# Binding a helix-and-loop surface on a Celeribacter DUF1127 protein

The site on this DUF1127 domain-containing protein from Celeribacter posed a mixed chemical problem. Its helices and loops placed nonpolar side chains, which favor burial, beside acidic ones, which need water or a polar partner. An 88-residue helical minibinder had to accommodate both.

Target sequence: MATFNQHLAARPSLFDGLNARFNALRSAVQHGLAQRAEANRVFAELAVMTDAELSDIGISRNSIRDIAREAGRMV

Starting binder sequence: SNEGVSALFVQVTQNIIAAMEKKIAKGKREYGQDLSEYEGTVEKIKALLKEFTSESVLEAFAIALKSFAKLMKEQEPVERAERARNGQ

Folding the sequences together gives this model.
């Protein structure tokens, strides 16, 4: 065995594991922000409708916040 | 995925479609408007509801709500001008 087989095989990097955990956390935060943005978007669009328009689409004004929140959860 | 697809969102989206179709028919019949863009949007919304996944239903609902709000906003001055012209 004359070949010097220190394949400088990269030692398992602790930083690779930490980077993966950090990227998972970043992704979860970004997903939560997307959910909140969608909820806010739905709320804003429903809130500018008249009571008659909301009634035509089957929504009471008292339900707007809950509907918006649920739409965000579907993201 | 269709897990947790809410019957409420499907029903509300269908109600929005009906409201849009009524406004479109009125605009075409009474004002001679070309509302083909909105007709195409309605067909897109219907197709998304047929896919019946959480993602497609949410997309259908979002498009429907935005398009209905836009259609209502565009039709208000046209309807107001018609009322003024009729002496109302």
């Amino acid at each position: 065995m004359a070949t010097f087989n220190q394949h400088l095989a990269a030692r398992p990097s602790l930083f690779d594991g930490l980077n993966a955990r950090f990227n998972a956390l970043r992704s979860a935060v970004q997903h939560g922000l997307a959910q909140r943005a969608e909820a806010n978007r739905v709320f804003a669009e429903l809130a500018v409708m008249t009571d008659a328009e909301l009634s035509d689409i089957g929504i009471s004004r008292n339900s707007i916040r809950d509907i918006a929140r649920e739409a965000g959860r579907m993201v | 995925s269709n897990e947790g697809v809410s019957a409420l969102f499907v029903q509300v989206t269908q109600n929005i479609i009906a409201a849009m179709e009524k406004k479109i028919a009125k605009g075409k019949r009474e004002y001679g408007q070309d509302l083909s863009e909105y007709e195409g949007t309605v067909e897109k919304i219907k197709a998304l509801l047929k896919e019946f996944t959480s993602e497609s239903v949410l997309e259908a609902f979002a498009i429907a709500l935005k398009s209905f709000a836009k259609l209502m906003k565009e039709q208000e001055p046209v309807e107001r001008a018609e009322r003024a012209r009729n002496g109302q």

All structures and outcomes here were computed, and no affinity was measured. Each trial was built on and compared with the template, meaning the best design up to that point. Residues belong to the binder unless marked as the target's.

## Trial 1: L58->I and F61->L

On helix 3, L58 lay against target A71, M74 and V75, and F61 against target V42. Following these mutations, the binder was predicted to bind less tightly, and the template stood. No reliable pose emerged. Both positions stayed nonpolar, so shape or size may have mattered, but neither mutation could be singled out.

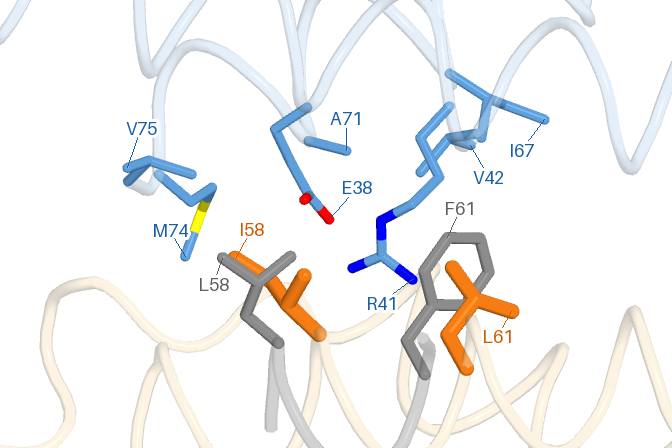
L58->I and F61->L, with old side chains in gray, new ones in orange and target residues, including V42, A71 and M74, in blue. In every panel, a dashed line is a polar contact in that particular model; a bond that most other predictions lack is treated as absent in the text.

## Trial 2: F61->L and L65->M

Here F61->L was paired with L65->M. Both original residues touched target V42, and L65 also reached target L46. Predicted binding was diminished, and the pair was dropped. The binder's placement was uncertain. The mutation shared with trial 1 cast suspicion on the loss of the aromatic ring, without isolating it.

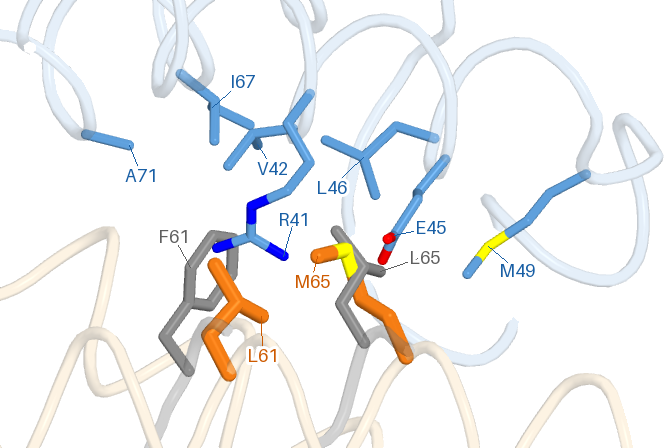
F61->L and L65->M with target residues including V42, E45, L46 and M49.

## Trial 3: V12->E and L58->F

V12, on helix 1, rested on target loop residue I59, while L58 met target A71, M74 and V75. The outcome was a large loss of predicted binding, and neither mutation was kept. No dependable contacts could be assigned. A carboxylate facing nonpolar surface, crowding by the larger ring, or both could have been responsible.

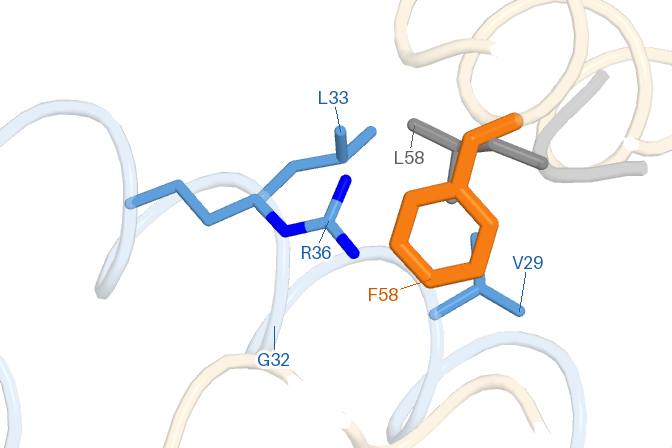
L58->F, with the old binder overlaid on the new pose near target V29, G32, L33 and R36.

## Trial 4: F61->R

This trial changed only F61, the neighbor of target V42. The substitution sharply reduced predicted affinity and was discarded. The complex had no well-defined arrangement. Arginine's charge is costly to remove from water, which probably made it a poor replacement for a ring on a nonpolar patch.

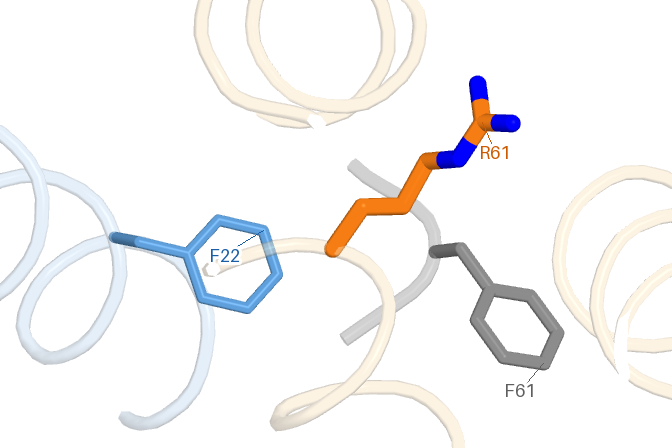
F61->R, with the old binder overlaid on the new pose near target F22.

## Trial 5: N15->Q

N15, on helix 1, touched target I57 and hydrogen-bonded to its backbone. Following the mutation, the binder was expected to bind about as tightly as the template, which was retained. Q15 still touched target I57 but bonded to the backbone of target G58. The longer amide apparently traded one hydrogen bond for a comparable one.

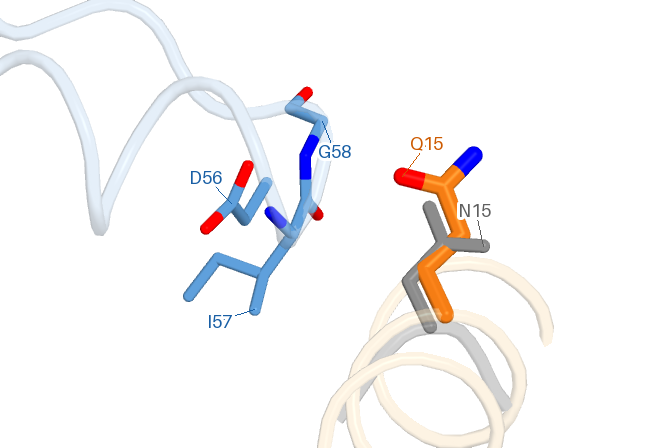
N15->Q beside target D56, I57 and G58.

## Trial 6: F9->R and K66->N

F9, on helix 1, sat against target I67, E70, A71 and M74, and K66, on helix 3, made a backbone hydrogen bond to target E45. When both were mutated, modelled binding was greatly diminished, so the template stayed. No trustworthy pose was obtained. Placing a charge on the largely nonpolar patch at position 9 was a plausible cause, though it was not tested alone.

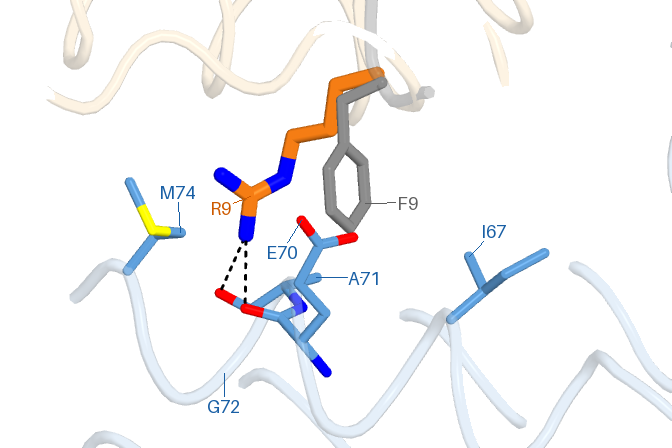
F9->R with target residues including I67, E70, A71 and M74.

## Trial 7: F68->W

F68, on helix 3, contacted target M49. The outcome of enlarging its ring was no real change in predicted binding, and phenylalanine remained. W68 only grazed target I57, while L58 exchanged its contact with target V75 for one with target E38. The extra aromatic surface seemed to find little to cover.

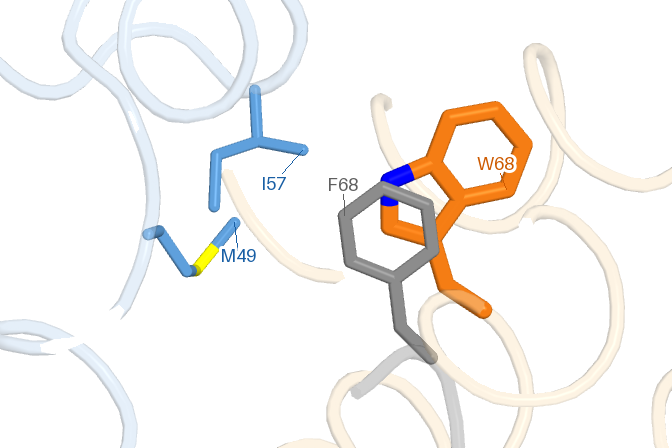
F68->W near target M49 and I57.

## Trial 8: I16->K

I16, on helix 1, leaned on target I57. The lysine substitution greatly reduced computed affinity and was not carried forward. The binder could not be placed with confidence. The likely cost was replacing a water-excluding contact between isoleucines with a charged group that needed solvation.

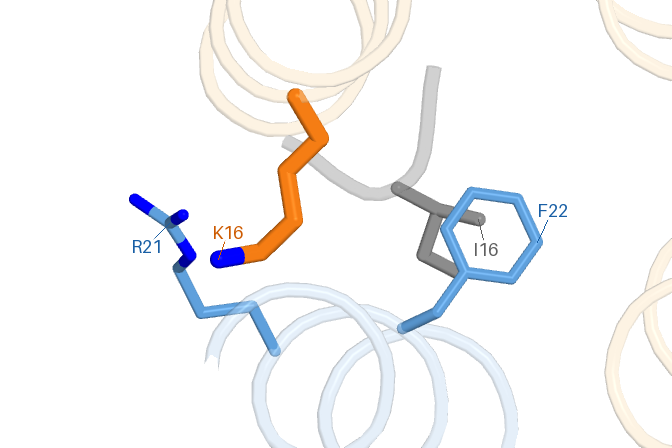
I16->K, with the old binder superimposed on the new pose near target R21 and F22.

## Trial 9: K23->H

K23, farther along helix 1, had no consistent contact with the target. Following its mutation to histidine, the binder was predicted to bind more tightly and became the template. H23 hydrogen-bonded to target D56, while L58 picked up target E38 and F68 picked up target E53. The shorter, more rigid side chain may have presented a hydrogen-bond donor to the carboxylate more steadily than lysine could.

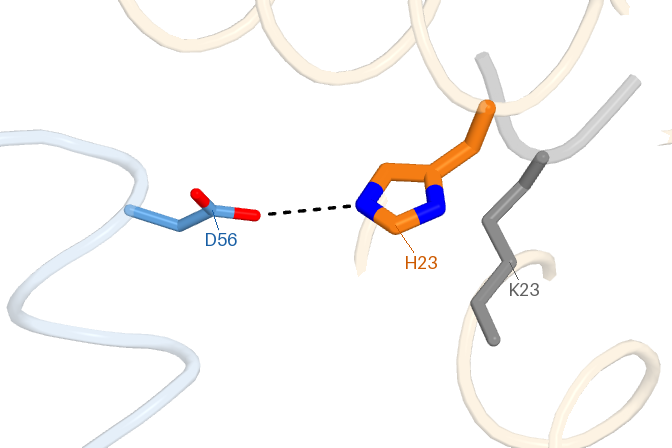
K23->H beside target D56.

## Trial 10: L58->N and F68->Y

Here two helix 3 positions were examined: L58 touched target E38, A71 and M74, and F68 touched target M49, E53 and I57. Predicted binding was enhanced, and both mutations entered the template.

Y68 kept the ring's contacts and added packing and a hydrogen bond with target D56, whereas N58 retained only target M74. Elsewhere, S6 gained a hydrogen bond to target E70, and F9 lost target I67. Tyrosine's hydroxyl offered a plausible explanation, since it could serve an acid at the edge of a nonpolar patch, but this trial did not separate the two mutations.

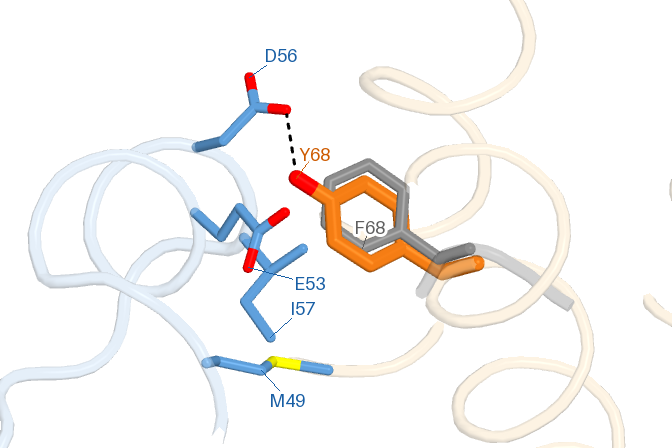
F68->Y among target M49, E53, D56 and I57.

## Trial 11: I16->E and F61->H

I16 met target I57, and F61 met target V42. The outcome of mutating both was a large loss of modelled binding, leaving the template unchanged. The pose was too uncertain to interpret. Each mutation made a nonpolar contact more polar, and given trials 4 and 8, either could have contributed.

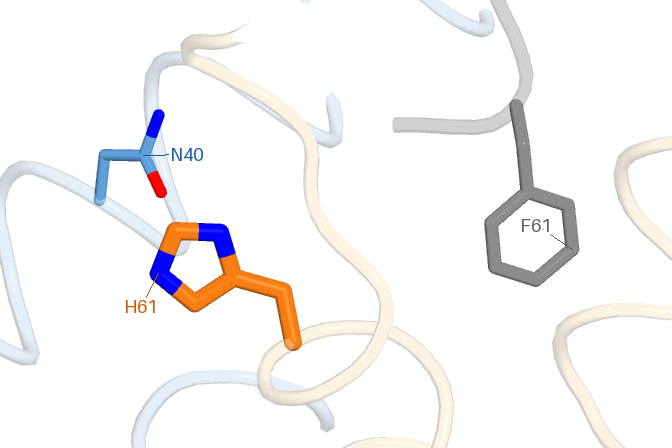
F61->H, with the old binder superimposed on the new pose near target N40.

## Trial 12: L65->N and K66->N

In this template, L65 lay against target E45, L46 and M49, while K66 only brushed target E45. The double substitution was roughly neutral for predicted affinity and was not adopted. N65 hydrogen-bonded to target E45, and N66 had no lasting contact. Among other shifts, F9 and V12 gained target I67, and M72 lost target E53. The new interactions may have offset the lost leucine packing.

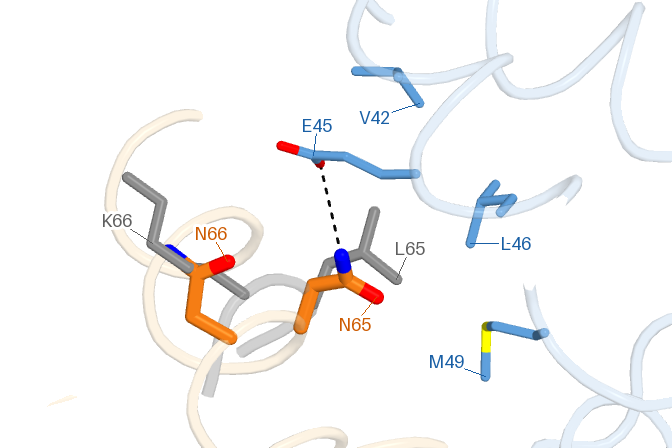
L65->N and K66->N near target V42, E45, L46 and M49.

## Trial 13: K66->M

K66, with its marginal contact to target E45, was next changed alone. With methionine there, the binder was predicted to bind about as tightly as the template, which kept its lysine. M66 found no steady partner, and the hydrogen bond from S6 to target E70 disappeared. The side chain at position 66 appeared to contribute little.

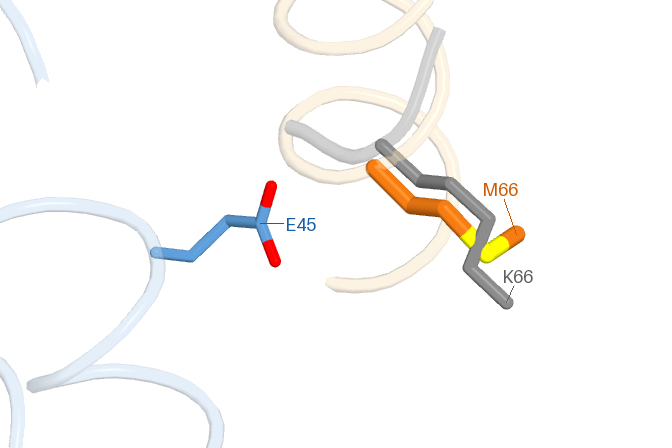
K66->M near target E45.

## Trial 14: L8->I

Here L8, a helix 1 residue touching target E70, was exchanged for its isomer. Computed binding was essentially unaffected, and leucine stayed. I8 made only glancing contact with target I67 and E70, while S6 gained packing against the latter. These small adjustments probably balanced out.

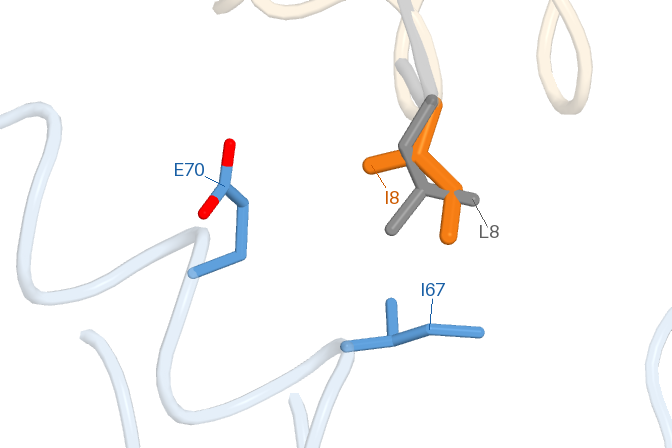
L8->I near target I67 and E70.

## Trial 15: F9->V

F9 now contacted target E70 and A71. The outcome of shrinking it to valine was a gain in predicted binding, and this variant became the template.

V9 kept both contacts and added target M74. New packing also appeared between S6 and target E70, V12 and target I67, and H23 and target D56, although L65 lost target M49 and M72 lost target E53. A smaller side chain that remained nonpolar may have let helix 1 settle more closely along the target.

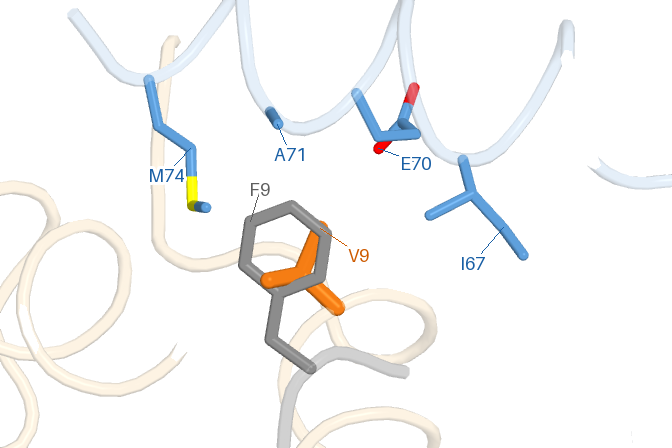
F9->V among target I67, E70, A71 and M74.

## Trial 16: E3->N and N15->S

E3 lay in a loop without a regular target partner, while N15 touched target I57 and bonded to its backbone. Together the substitutions were about neutral for predicted affinity, and neither was kept. N3 remained unengaged, and S15 only skimmed target I57, without the hydrogen bond. That bond was apparently dispensable, though the contacts did not reveal why.

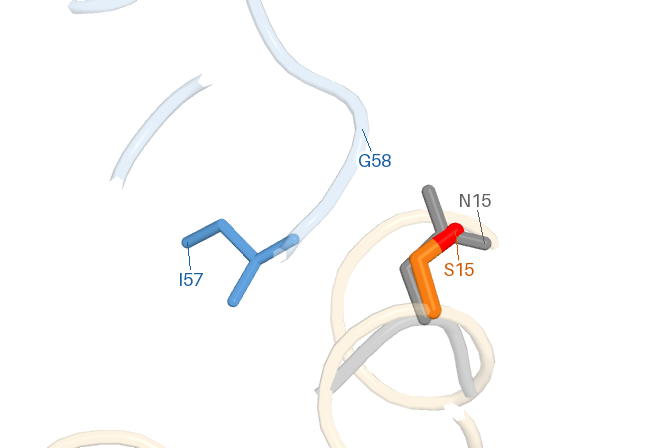
N15->S beside target I57 and G58.

## Trial 17: L65->R

L65 rested against target E45. Following the mutation to arginine, the binder was predicted to bind less tightly, and the template held. R65 nevertheless formed a salt bridge with target E45 and touched target M49. On the other side of the interface, A7 and L8 gained backbone hydrogen bonds to target E70, but S6 lost target M74 and V9 lost target E70 and M74. Accommodating the long side chain may have shifted the binder at a cost the salt bridge did not repay.

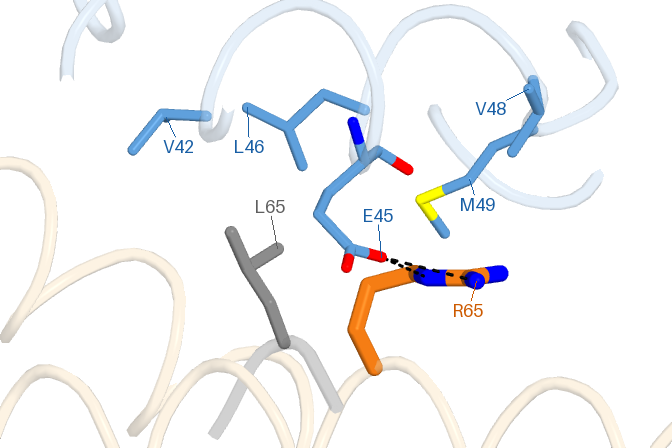
L65->R with target residues including V42, E45, L46 and M49.

## Trial 18: N58->L

Here position 58 was returned to leucine. N58 had touched target A71 and M74 and hydrogen-bonded to the backbone of the former. Modelled binding was largely unaffected, so asparagine remained. L58 touched both residues and target V75, while S54 lost target M74. Nonpolar packing seemed to substitute for the hydrogen bond. This pointed toward Y68 as the source of the gain in trial 10, although the template had since changed.

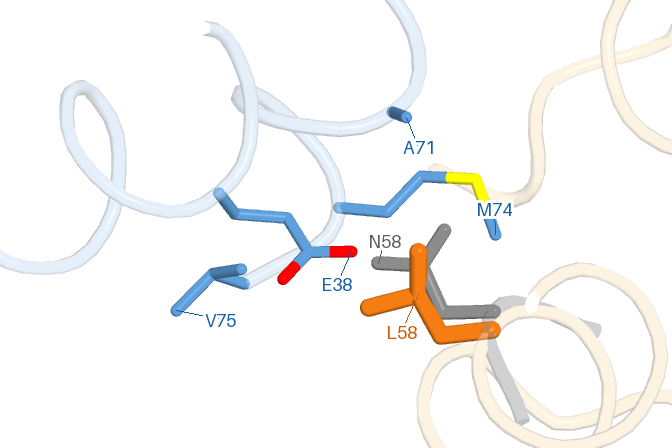
N58->L near target E38, A71, M74 and V75.

## Trial 19: E3->L

E3, in the loop before helix 1, made no persistent target contact. The outcome of placing leucine there was no real change in predicted binding, and the template was retained. L3 also found no partner, suggesting that this position lay outside the interface.

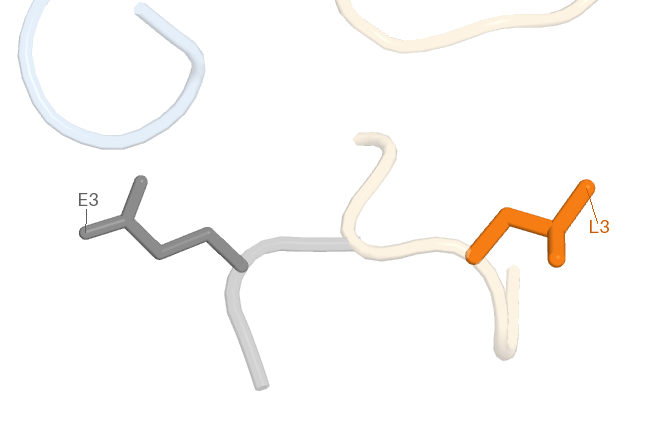
E3->L, with the old binder overlaid on the new pose and no target residue near enough to draw.

## The resulting design and what the target favors

The best design was the template established in trial 15, carrying F9->V, K23->H, L58->N and F68->Y. Its predicted binding was far better than that of the starting binder, and its interface was modelled with confidence.

Final binder sequence: SNEGVSALVVQVTQNIIAAMEKHIAKGKREYGQDLSEYEGTVEKIKALLKEFTSESVNEAFAIALKSYAKLMKEQEPVERAERARNGQ

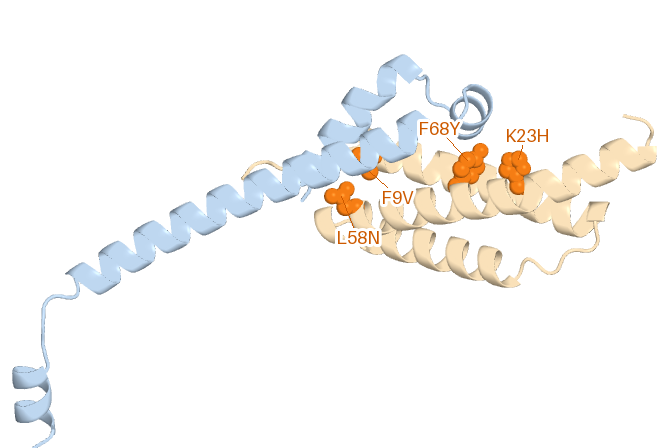
The whole final complex, with the target in pale blue, the binder in pale orange and side chains that differ from the start as orange spheres.

The predictions favored a nonpolar center built from helices 1 and 3. V9 met target E70, A71 and M74, V12 met target I59 and I67, I16 met target I57, and F61 met target V42, I67 and A71. Position 9 did better with compact valine than with phenylalanine. Position 61 appeared to need its large nonpolar ring, since every variant lacking it fared worse, though only arginine was tested alone.

Beside that center, the predictions favored hydrogen-bond partners for target D56. H23 had the most direct support, Y68 arrived with a second mutation, and the unchanged K22 supplied a salt bridge. S6 similarly offered a hydrogen bond to target E70. There was more freedom at positions 3, 8, 15 and 66, and position 58 accepted either asparagine or leucine.

Above all, the predictions favored keeping charge out of the nonpolar contacts. Single mutations supported this at positions 16 and 61, and paired mutations suggested it at 9 and 12. At position 65 they favored leucine, and tolerated asparagine alongside N66, but disfavored arginine even when it paired with target E45.